# Editing an antibody Fv against a SUEL-type lectin domain

This site asks one binder to handle two kinds of chemistry: strands that expose methionine, leucine, proline and phenylalanine, and neighbouring helices that present arginines and small polar groups. The target is a SUEL-type lectin domain-containing protein from Poeciliinae.

Target sequence: SSPTIRSVVACEESMAGLVCAENEPITVISATYGRSDQTTCSNGIPDDQTKNTDCAMKTNLVVQRIRRCEGQFLCPVFVSSSVFGDPCVGTYKYLEVKYICECE

Starting Fv: VH: QVQLKQSDAELVKPGASVKISCKASGYGALGQEIHWVKQKPEQGLDWIGYIIMLPSFIKYNEKFKDKVTLTADKSSSTASMHLNSLTSEDSAVYFCKRFDVQDYYWGQGTTLTVSS VL: DILMTQSHKFMSTSVGDRVSITCKASQDIEDDLAWYQQKPGRSPKVLIYSANTLQTGVPDRFTGSGSGTDFTLTISNVQSEDLTDYFCQQDYSFPETFGVGTKLELK

Here is the predicted structure of the unmutated complex.
Amino acid sequence: SSPTIRSVVACEESMAGLVCAENEPITVISATYGRSDQTTCSNGIPDDQTKNTDCAMKTNLVVQRIRRCEGQFLCPVFVSSSVFGDPCVGTYKYLEVKYICECE
Amino acid sequence: QVQLKQSDAELVKPGASVKISCKASGYGALGQEIHWVKQKPEQGLDWIGYIIMLPSFIKYNEKFKDKVTLTADKSSSTASMHLNSLTSEDSAVYFCKRFDVQDYYWGQGTTLTVSS
Amino acid sequence: DILMTQSHKFMSTSVGDRVSITCKASQDIEDDLAWYQQKPGRSPKVLIYSANTLQTGVPDRFTGSGSGTDFTLTISNVQSEDLTDYFCQQDYSFPETFGVGTKLELK
């Protein structure tokens, strides 16, 4: 069957988990750390911390941390500016990863 | 800033076991990867594996999976590395480390000497 | 396992010189490479990560370059405190692996 793109979103200071069935290794499609809309990870967050939606981390650190999940079937990732760097101070951020689970 | 404080140097006999600890302090320490590295003089560094304390997750270098057991005590934010069946080849300095973009989160090192 | 090779175990230089230390990966690791400095009896200190990003607090006489398989740490205007050990590390794939190091000595 066709592979389905999976998505995980994890807010600042939480754990993201990429999960595939055993023998279906993770292949990462994209990963971004920042904020691209006002509603994701916004519950209980002041409006002035969610208004900047032009906040995207395209640095090698985001790619480095998430690419290590390739070939695994379980990959926990801590989401923090201490891990990824801070693309926009004062904005409440999140990690979004798109991936597939697929036998080679 | 996160600091990593390791236990004191150990002198042990062959065949014994030893526990080396690494206390992590600072915001978010329980969710971060605590890596372990072995350094022998003139032989460079070997990566042993890492542990995440909460949620509990461990990854080993295959080379060390029968020698090393990684554990954590969440209440004290302390990761520990247990080495079994010690031989002279286990004599080394052992470091814990964590990655951070703000730098320099290696423990001070723990010297293990295995001598008969 | 990805083998990290530093071709020179020792390099001689003088204070004020420019020196380049090389590291070669056995396969393409993109830019997932860090450079460390280690003084005797001390913990390693990261100088450069992601191949060319200078760590906060590290003097700008240290520069990193390269990608893929060939990487270089360049020290311009060498200072006496720079005469110590340097090694590279990849974390592109597990297990993480390290170069055996290059010792920078006074000529």

All structures and binding changes here come from a prediction model, not from experiments. Numbering is sequential along each chain. Binder residues are marked VH or VL, and unmarked residues belong to the target. Each design is built on the baseline, the best design so far.

## Design 1: VH p.Gly31Leu

Evaluated with VH p.Gly31Leu, the Fv is predicted to bind more strongly than the start. Glycine at this CDR-H1 position only grazes Met15 and Phe78, whereas leucine rests against both, plausibly covering more of that nonpolar patch. VH Gln32 also gains a hydrogen bond to Ser82. This becomes the baseline.

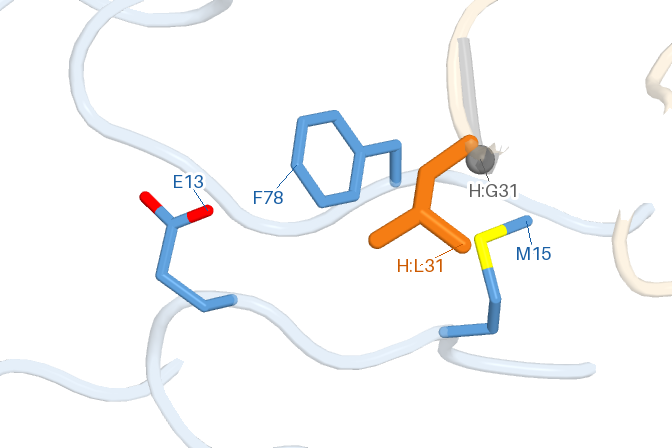
VH p.Gly31Leu, old side chain gray and new one orange, with target Glu13, Met15 and Phe78 in blue. Throughout, dashed lines are the polar contacts of just the one model drawn; the text counts only contacts that most of the models share.

## Design 2: VH p.Tyr27Leu, p.Leu31Met, p.Phe57Leu; VL p.Ser50Gly

Per the model, these four edits probably lower affinity sharply. In the baseline, VH Tyr27 meets Glu13, VH Leu31 covers Met15 and Phe78, VH Phe57 covers Leu74 and Pro76, and VL Ser50 hydrogen-bonds to Gln64. The variant has no reliable pose, so its contacts are unknown.

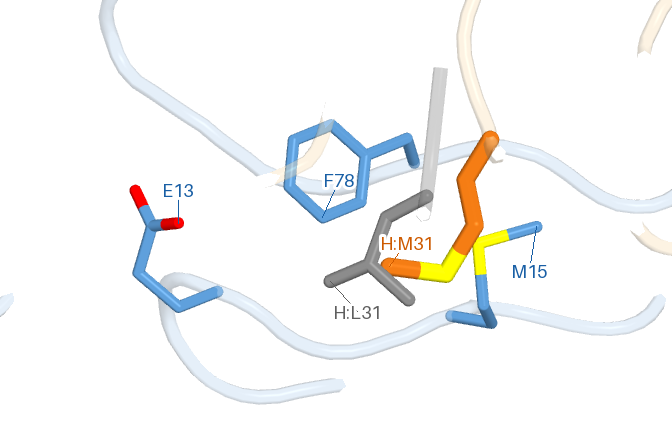
VH p.Leu31Met with Glu13, Met15 and Phe78.

## Design 3: VH p.Gln32His; VL p.Glu96Asp

This pair is expected to improve binding greatly. VH His32 keeps glutamine's Phe78 contact and Ser82 hydrogen bond while fitting more closely against Ser82. In CDR-L3, VL Asp96 forms a salt bridge with Arg68, which the baseline's glutamate hardly touches. VH Tyr27 also picks up Phe78 and a hydrogen bond to Ser80. The ring's flat surface, the shorter acid's geometry or both may be responsible. Both edits carry forward.

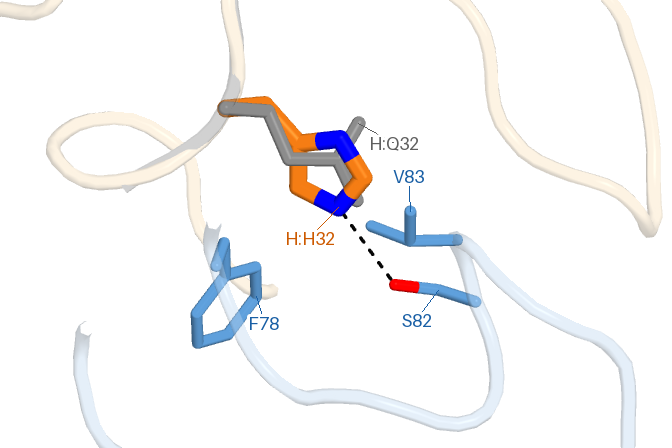
VH p.Gln32His with Phe78, Ser82 and Val83.

## Design 4: VH p.Val101Ala; VL p.Phe94Tyr

After these two edits, predicted affinity is lower. In CDR-H3, VH Ala101 keeps the backbone hydrogen bond to Ser82 but gives up valine's packing against Ser82 and Gly85. VL Tyr94 stays on Arg68 and loses Gln72. Also lost are the VH Phe99 contact with Val83, the VL Ser50 hydrogen bond to Gln64 and the VL Asp91 salt bridge with Arg65. The baseline stands.

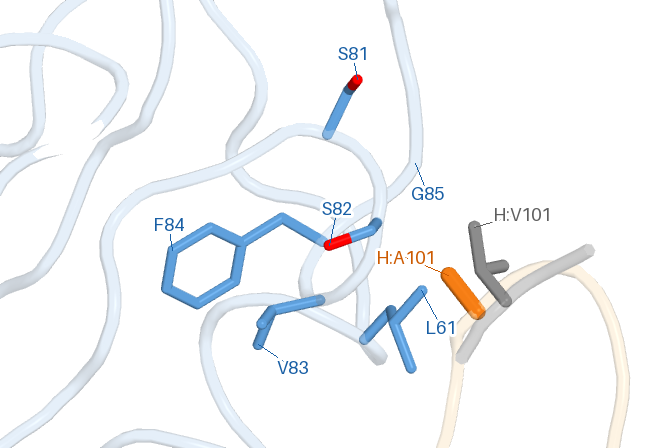
VH p.Val101Ala with Leu61 and Ser81 through Gly85.

## Design 5: VH p.Leu31Val, p.Phe57His; VL p.Asp32Ala, p.Phe94Tyr

This combination is a large predicted loss for binding. The pose shifts: VH Val31 moves from Met15 and Phe78 to Ile5 and Lys98, and VL Tyr94 from Arg68 and Gln72 to Lys58. VH His57 finds no stable partner, and VL Ala32 lacks aspartate's hydrogen bond to Gln64. Polar histidine may suit Leu74 and Pro76 poorly, but its effect is not isolated.

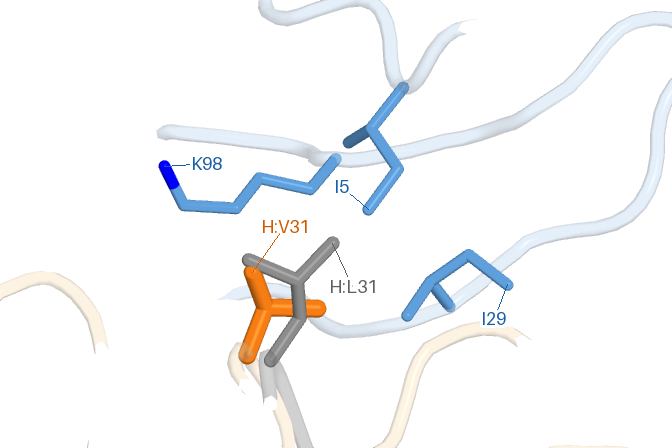
VH p.Leu31Val with Ile5, Ile29 and Lys98, the old binder overlaid on the new pose.

## Design 6: VH p.Leu31Phe, p.His32Thr, p.Val101Asn; VL p.Asp96Trp

Evaluated together, these edits give much weaker modelled binding than the baseline. They replace side chains lying against Met15, Phe78, Ser82 and Gly85, and remove the acid paired with Arg68. No trustworthy pose emerges to show which change matters most.

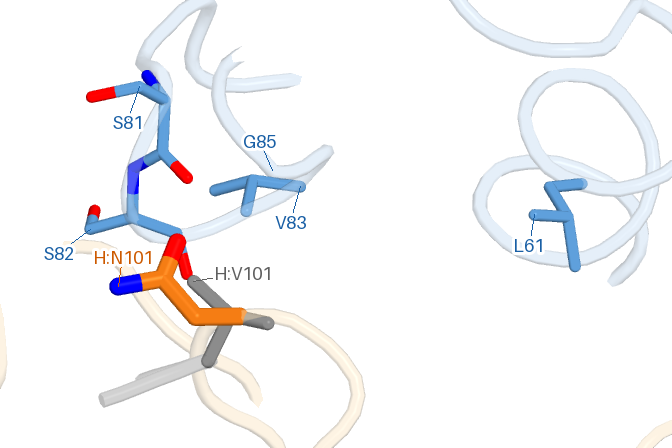
VH p.Val101Asn with Leu61, Ser82, Val83 and Gly85.

## Design 7: VH p.Phe57Leu

Per the model, VH p.Phe57Leu alone probably lowers affinity severely. The CDR-H2 phenylalanine lies across Leu74 and Pro76, and with leucine the complex cannot be placed confidently. Hydrophobicity alone seems insufficient, perhaps because a broad aromatic face fits well against proline. This edit could also account for design 2.

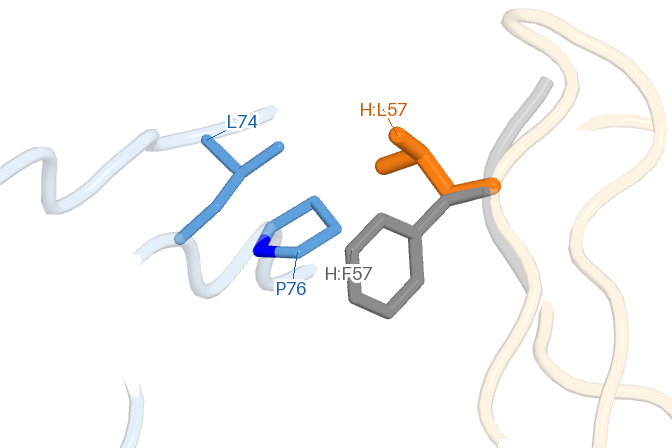
VH p.Phe57Leu with Leu74 and Pro76, overlaid on the baseline pose.

## Design 8: VH p.His32Trp; VL p.Asp96Arg

These two edits are expected to weaken binding greatly. Tryptophan may be too large for histidine's place beside Phe78 and Ser82, and arginine puts a like charge where aspartate pairs with Arg68. Without a dependable pose, both explanations remain inferences.

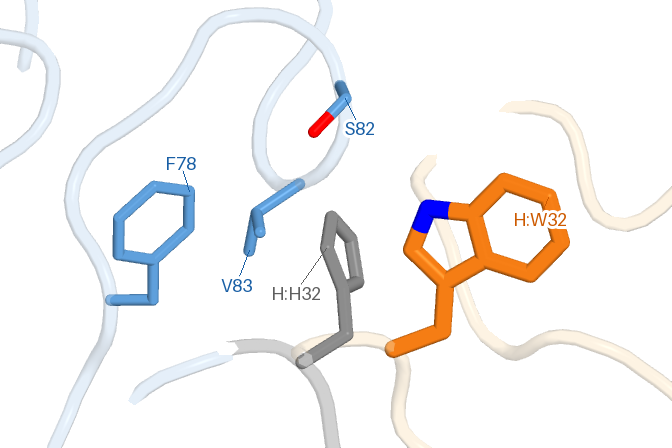
VH p.His32Trp with Phe78, Ser82 and Val83.

## Design 9: VH p.Phe99Ile, p.Val101Ala; VL p.Asp32Ala, p.Gln55Ala

After these four edits, computed affinity is higher. VH Ala101 retains the backbone bond to Ser82 and now meets Phe84, while VH His32 reaches Val83. However, VH Ile99 gives up phenylalanine's contacts with Leu61 and Val83, VL Ala32 loses the Gln64 hydrogen bond, and VL Asp91 loses its Arg65 salt bridge. VL position 55 has no steady contact either way. Smaller side chains may let the loops settle differently, but the contacts do not clearly explain the gain. All four edits enter the baseline.

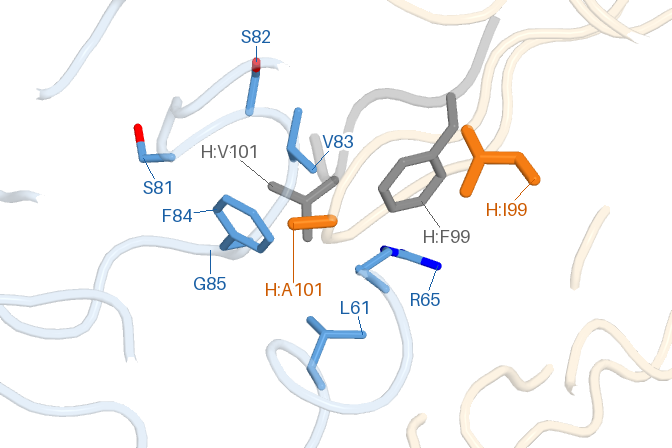
VH p.Val101Ala and p.Phe99Ile with Leu61, Arg65 and Ser81 through Gly85.

## Design 10: VH p.Leu31Pro; VL p.Ser93Asn

This pair is a large modelled loss for binding. VH Pro31 keeps Phe78 but lets go of Met15, and VH Tyr27 loses Phe78, Ser80 and Ser82. VL position 93 has no lasting target contact before or after, so suspicion falls on proline's constrained backbone distorting CDR-H1.

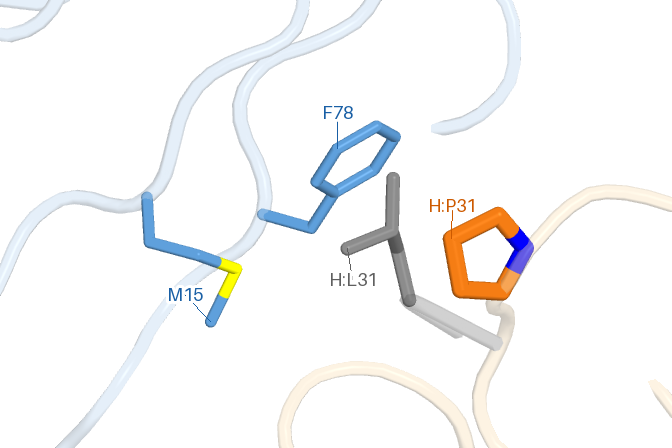
VH p.Leu31Pro with Met15 and Phe78.

## Design 11: VH p.Pro55Ile; VL p.Phe94Tyr

Evaluated with both edits, the binder is predicted to bind more strongly than the baseline. VH Ile55 trades proline's Met15 contact for Pro76. VL Tyr94 keeps a ring against Arg68, adds a hydrogen bond to it and reaches Gln72, where VH Lys59 switches from packing to hydrogen bonding. The same tyrosine appears in the weaker designs 4 and 5, so any benefit may depend on context. Both edits are kept.

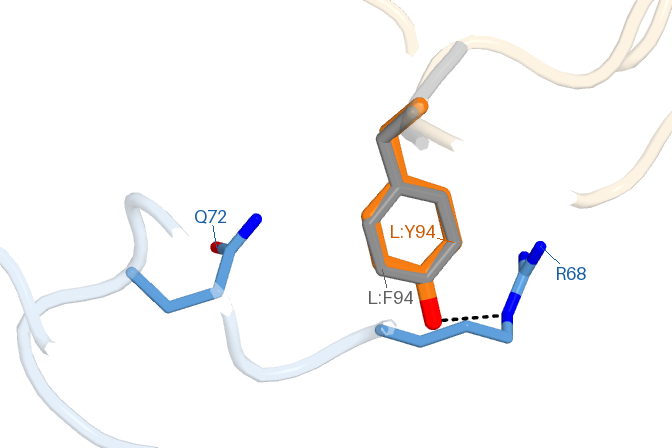
VL p.Phe94Tyr with Arg68 and Gln72.

## Design 12: VH p.Phe57Asp; VL p.Ser50Phe

Per the model, this pair probably lowers affinity steeply. No reliable pose results. A charge replaces the ring on nonpolar Leu74 and Pro76, and a bulky ring replaces the CDR-L2 serine bonded to Gln64. Either mismatch could be costly.

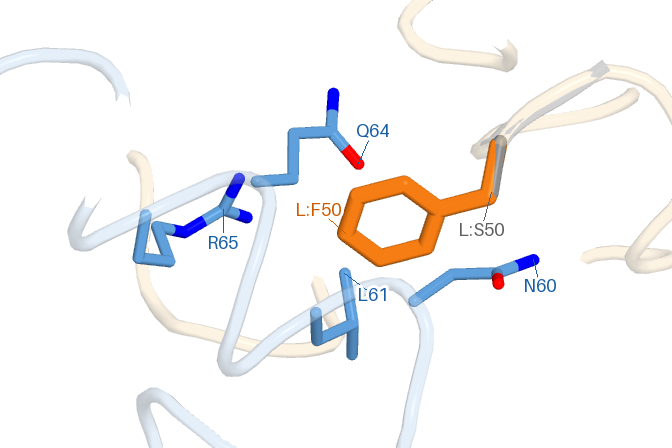
VL p.Ser50Phe with Asn60, Leu61, Gln64 and Arg65, overlaid on the baseline pose.

## Design 13: VH p.Asp100Thr

VH p.Asp100Thr is expected to weaken binding greatly. The aspartate only brushes Arg65 and Ser82, and threonine only Ser82, so direct contacts explain little. VH His32 does lose its packing against Ser82 and Val83. The acid may support loop shape or complement the site's positive charge.

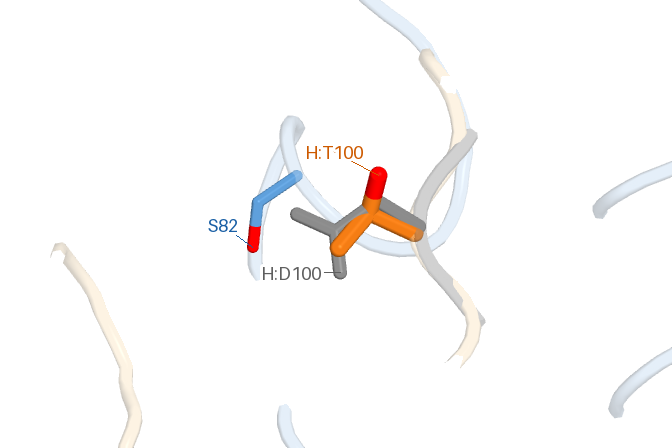
VH p.Asp100Thr with Ser82.

## Design 14: VH p.Phe57Leu, p.Ile99Arg

After these edits, predicted affinity is far lower. VH Leu57 still contacts Leu74 and Pro76, and VH Arg99 hydrogen-bonds to Gln64, where isoleucine merely grazes Arg65. VH Glu33 gains a salt bridge with Arg65, while VH Lys59 loses its bond to Gln72. These contacts hardly explain the drop, but design 7 suggests the leucine could suffice.

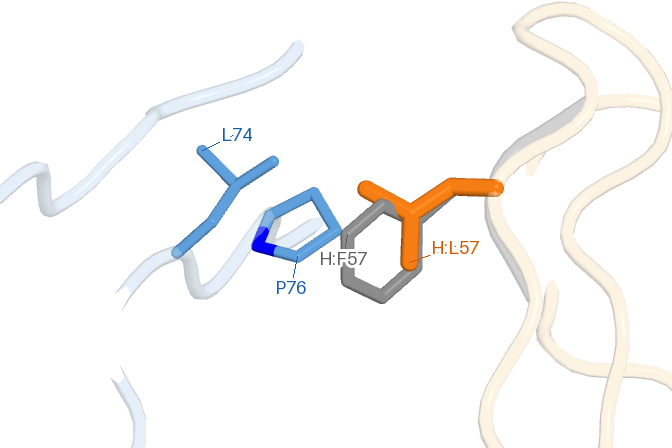
VH p.Phe57Leu with Leu74 and Pro76.

## Design 15: VH p.Leu31Gly; VL p.Glu30Lys

This pair is roughly binding-neutral in the model. Glycine surrenders most contact with Met15 and Phe78, and lysine ends the CDR-L1 salt bridge with Arg67. VH Leu54 and VH Ile55 now cover Met15, which may explain why undoing design 1 is tolerated. Neither edit is kept.

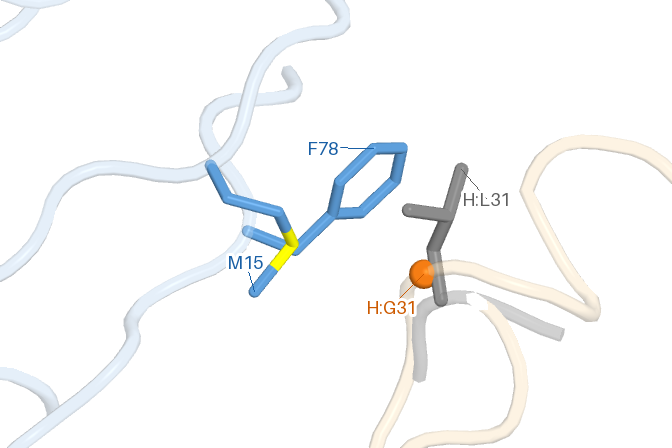
VH p.Leu31Gly with Met15 and Phe78.

## Design 16: VH p.Ile99Leu; VL p.Asp91Phe

Evaluated together, these edits give about the same predicted binding as the baseline, which stays. Either isomer at VH position 99 just skims Arg65. VL Phe91 loses aspartate's hydrogen bond to Gln64 but preserves the backbone bond to Arg68, which apparently does not need the acid.

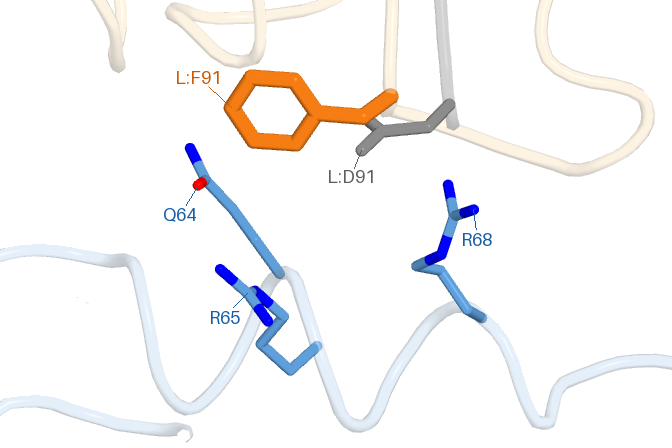
VL p.Asp91Phe with Gln64, Arg65 and Arg68.

## Design 17: VH p.Gly28Leu; VL p.Tyr92Asp

Per the model, these edits probably lower affinity. VH Leu28 reaches Phe78 more fully than glycine, but VH Tyr27 loses Phe78 and Ser80, and VH His32 loses Val83, suggesting crowding. VL Asp92 gives up tyrosine's packing against Arg67 and forms no salt bridge in return.

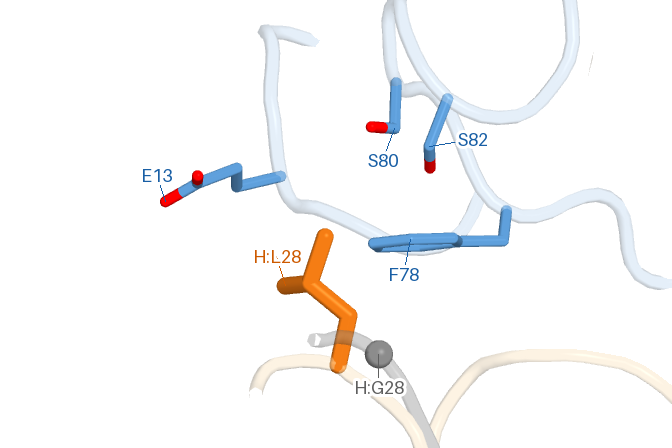
VH p.Gly28Leu with Glu13, Phe78, Ser80 and Ser82.

## Design 18: VH p.Leu31Glu; VL p.Tyr94Trp

This pair is expected to leave binding about as is. Like leucine, VH Glu31 lies against Met15 and Phe78, presumably through its methylene groups. VL Trp94 stays on Arg68 and hydrogen-bonds to its backbone, while packing against Gln72 passes to VH Lys59. The baseline is unchanged.

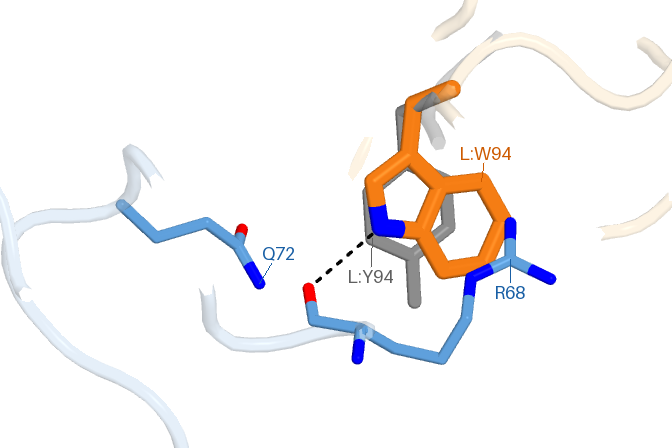
VL p.Tyr94Trp with Arg68 and Gln72.

## What the target wants

Design 11 is the best overall, with a confidently modelled interface and much stronger predicted binding than the start. It carries VH p.Gly31Leu, p.Gln32His, p.Pro55Ile, p.Phe99Ile and p.Val101Ala, with VL p.Asp32Ala, p.Gln55Ala, p.Phe94Tyr and p.Glu96Asp.

Final Fv: VH: QVQLKQSDAELVKPGASVKISCKASGYGALLHEIHWVKQKPEQGLDWIGYIIMLISFIKYNEKFKDKVTLTADKSSSTASMHLNSLTSEDSAVYFCKRIDAQDYYWGQGTTLTVSS VL: DILMTQSHKFMSTSVGDRVSITCKASQDIEDALAWYQQKPGRSPKVLIYSANTLATGVPDRFTGSGSGTDFTLTISNVQSEDLTDYFCQQDYSYPDTFGVGTKLELK

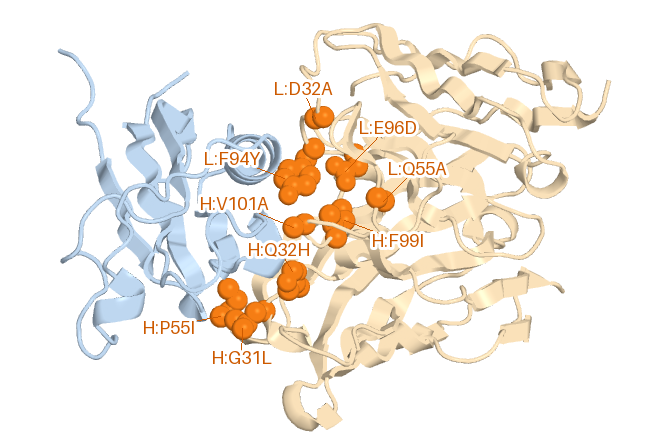
The final complex, target pale blue and binder pale orange, with side chains that differ from the start as orange spheres.

On the strands, the predictions favor VH Phe57 over Leu74 and Pro76, and VH Tyr27 and VH His32 around Phe78, with hydrogen bonds to Ser80 and Ser82. VH Leu31 helps initially, though glycine and glutamate are tolerated in later combinations. In CDR-H3, they favor keeping VH Asp100 despite its sparse contacts, while VH position 101 bonds through its backbone and can be small.

At the arginines, the favored designs combine charge and rings: VL Asp96 and a hydrogen-bonding aromatic at VL position 94 for Arg68, and VL Tyr92 for Arg67. These preferences come from combined edits.

The clearest things to avoid are losing the VH Phe57 ring or the VH Asp100 acid. Less certainly, the predictions disfavor proline at VH position 31, added bulk at VH positions 28 and 32 or VL position 50, and a large or positive side chain at VL position 96.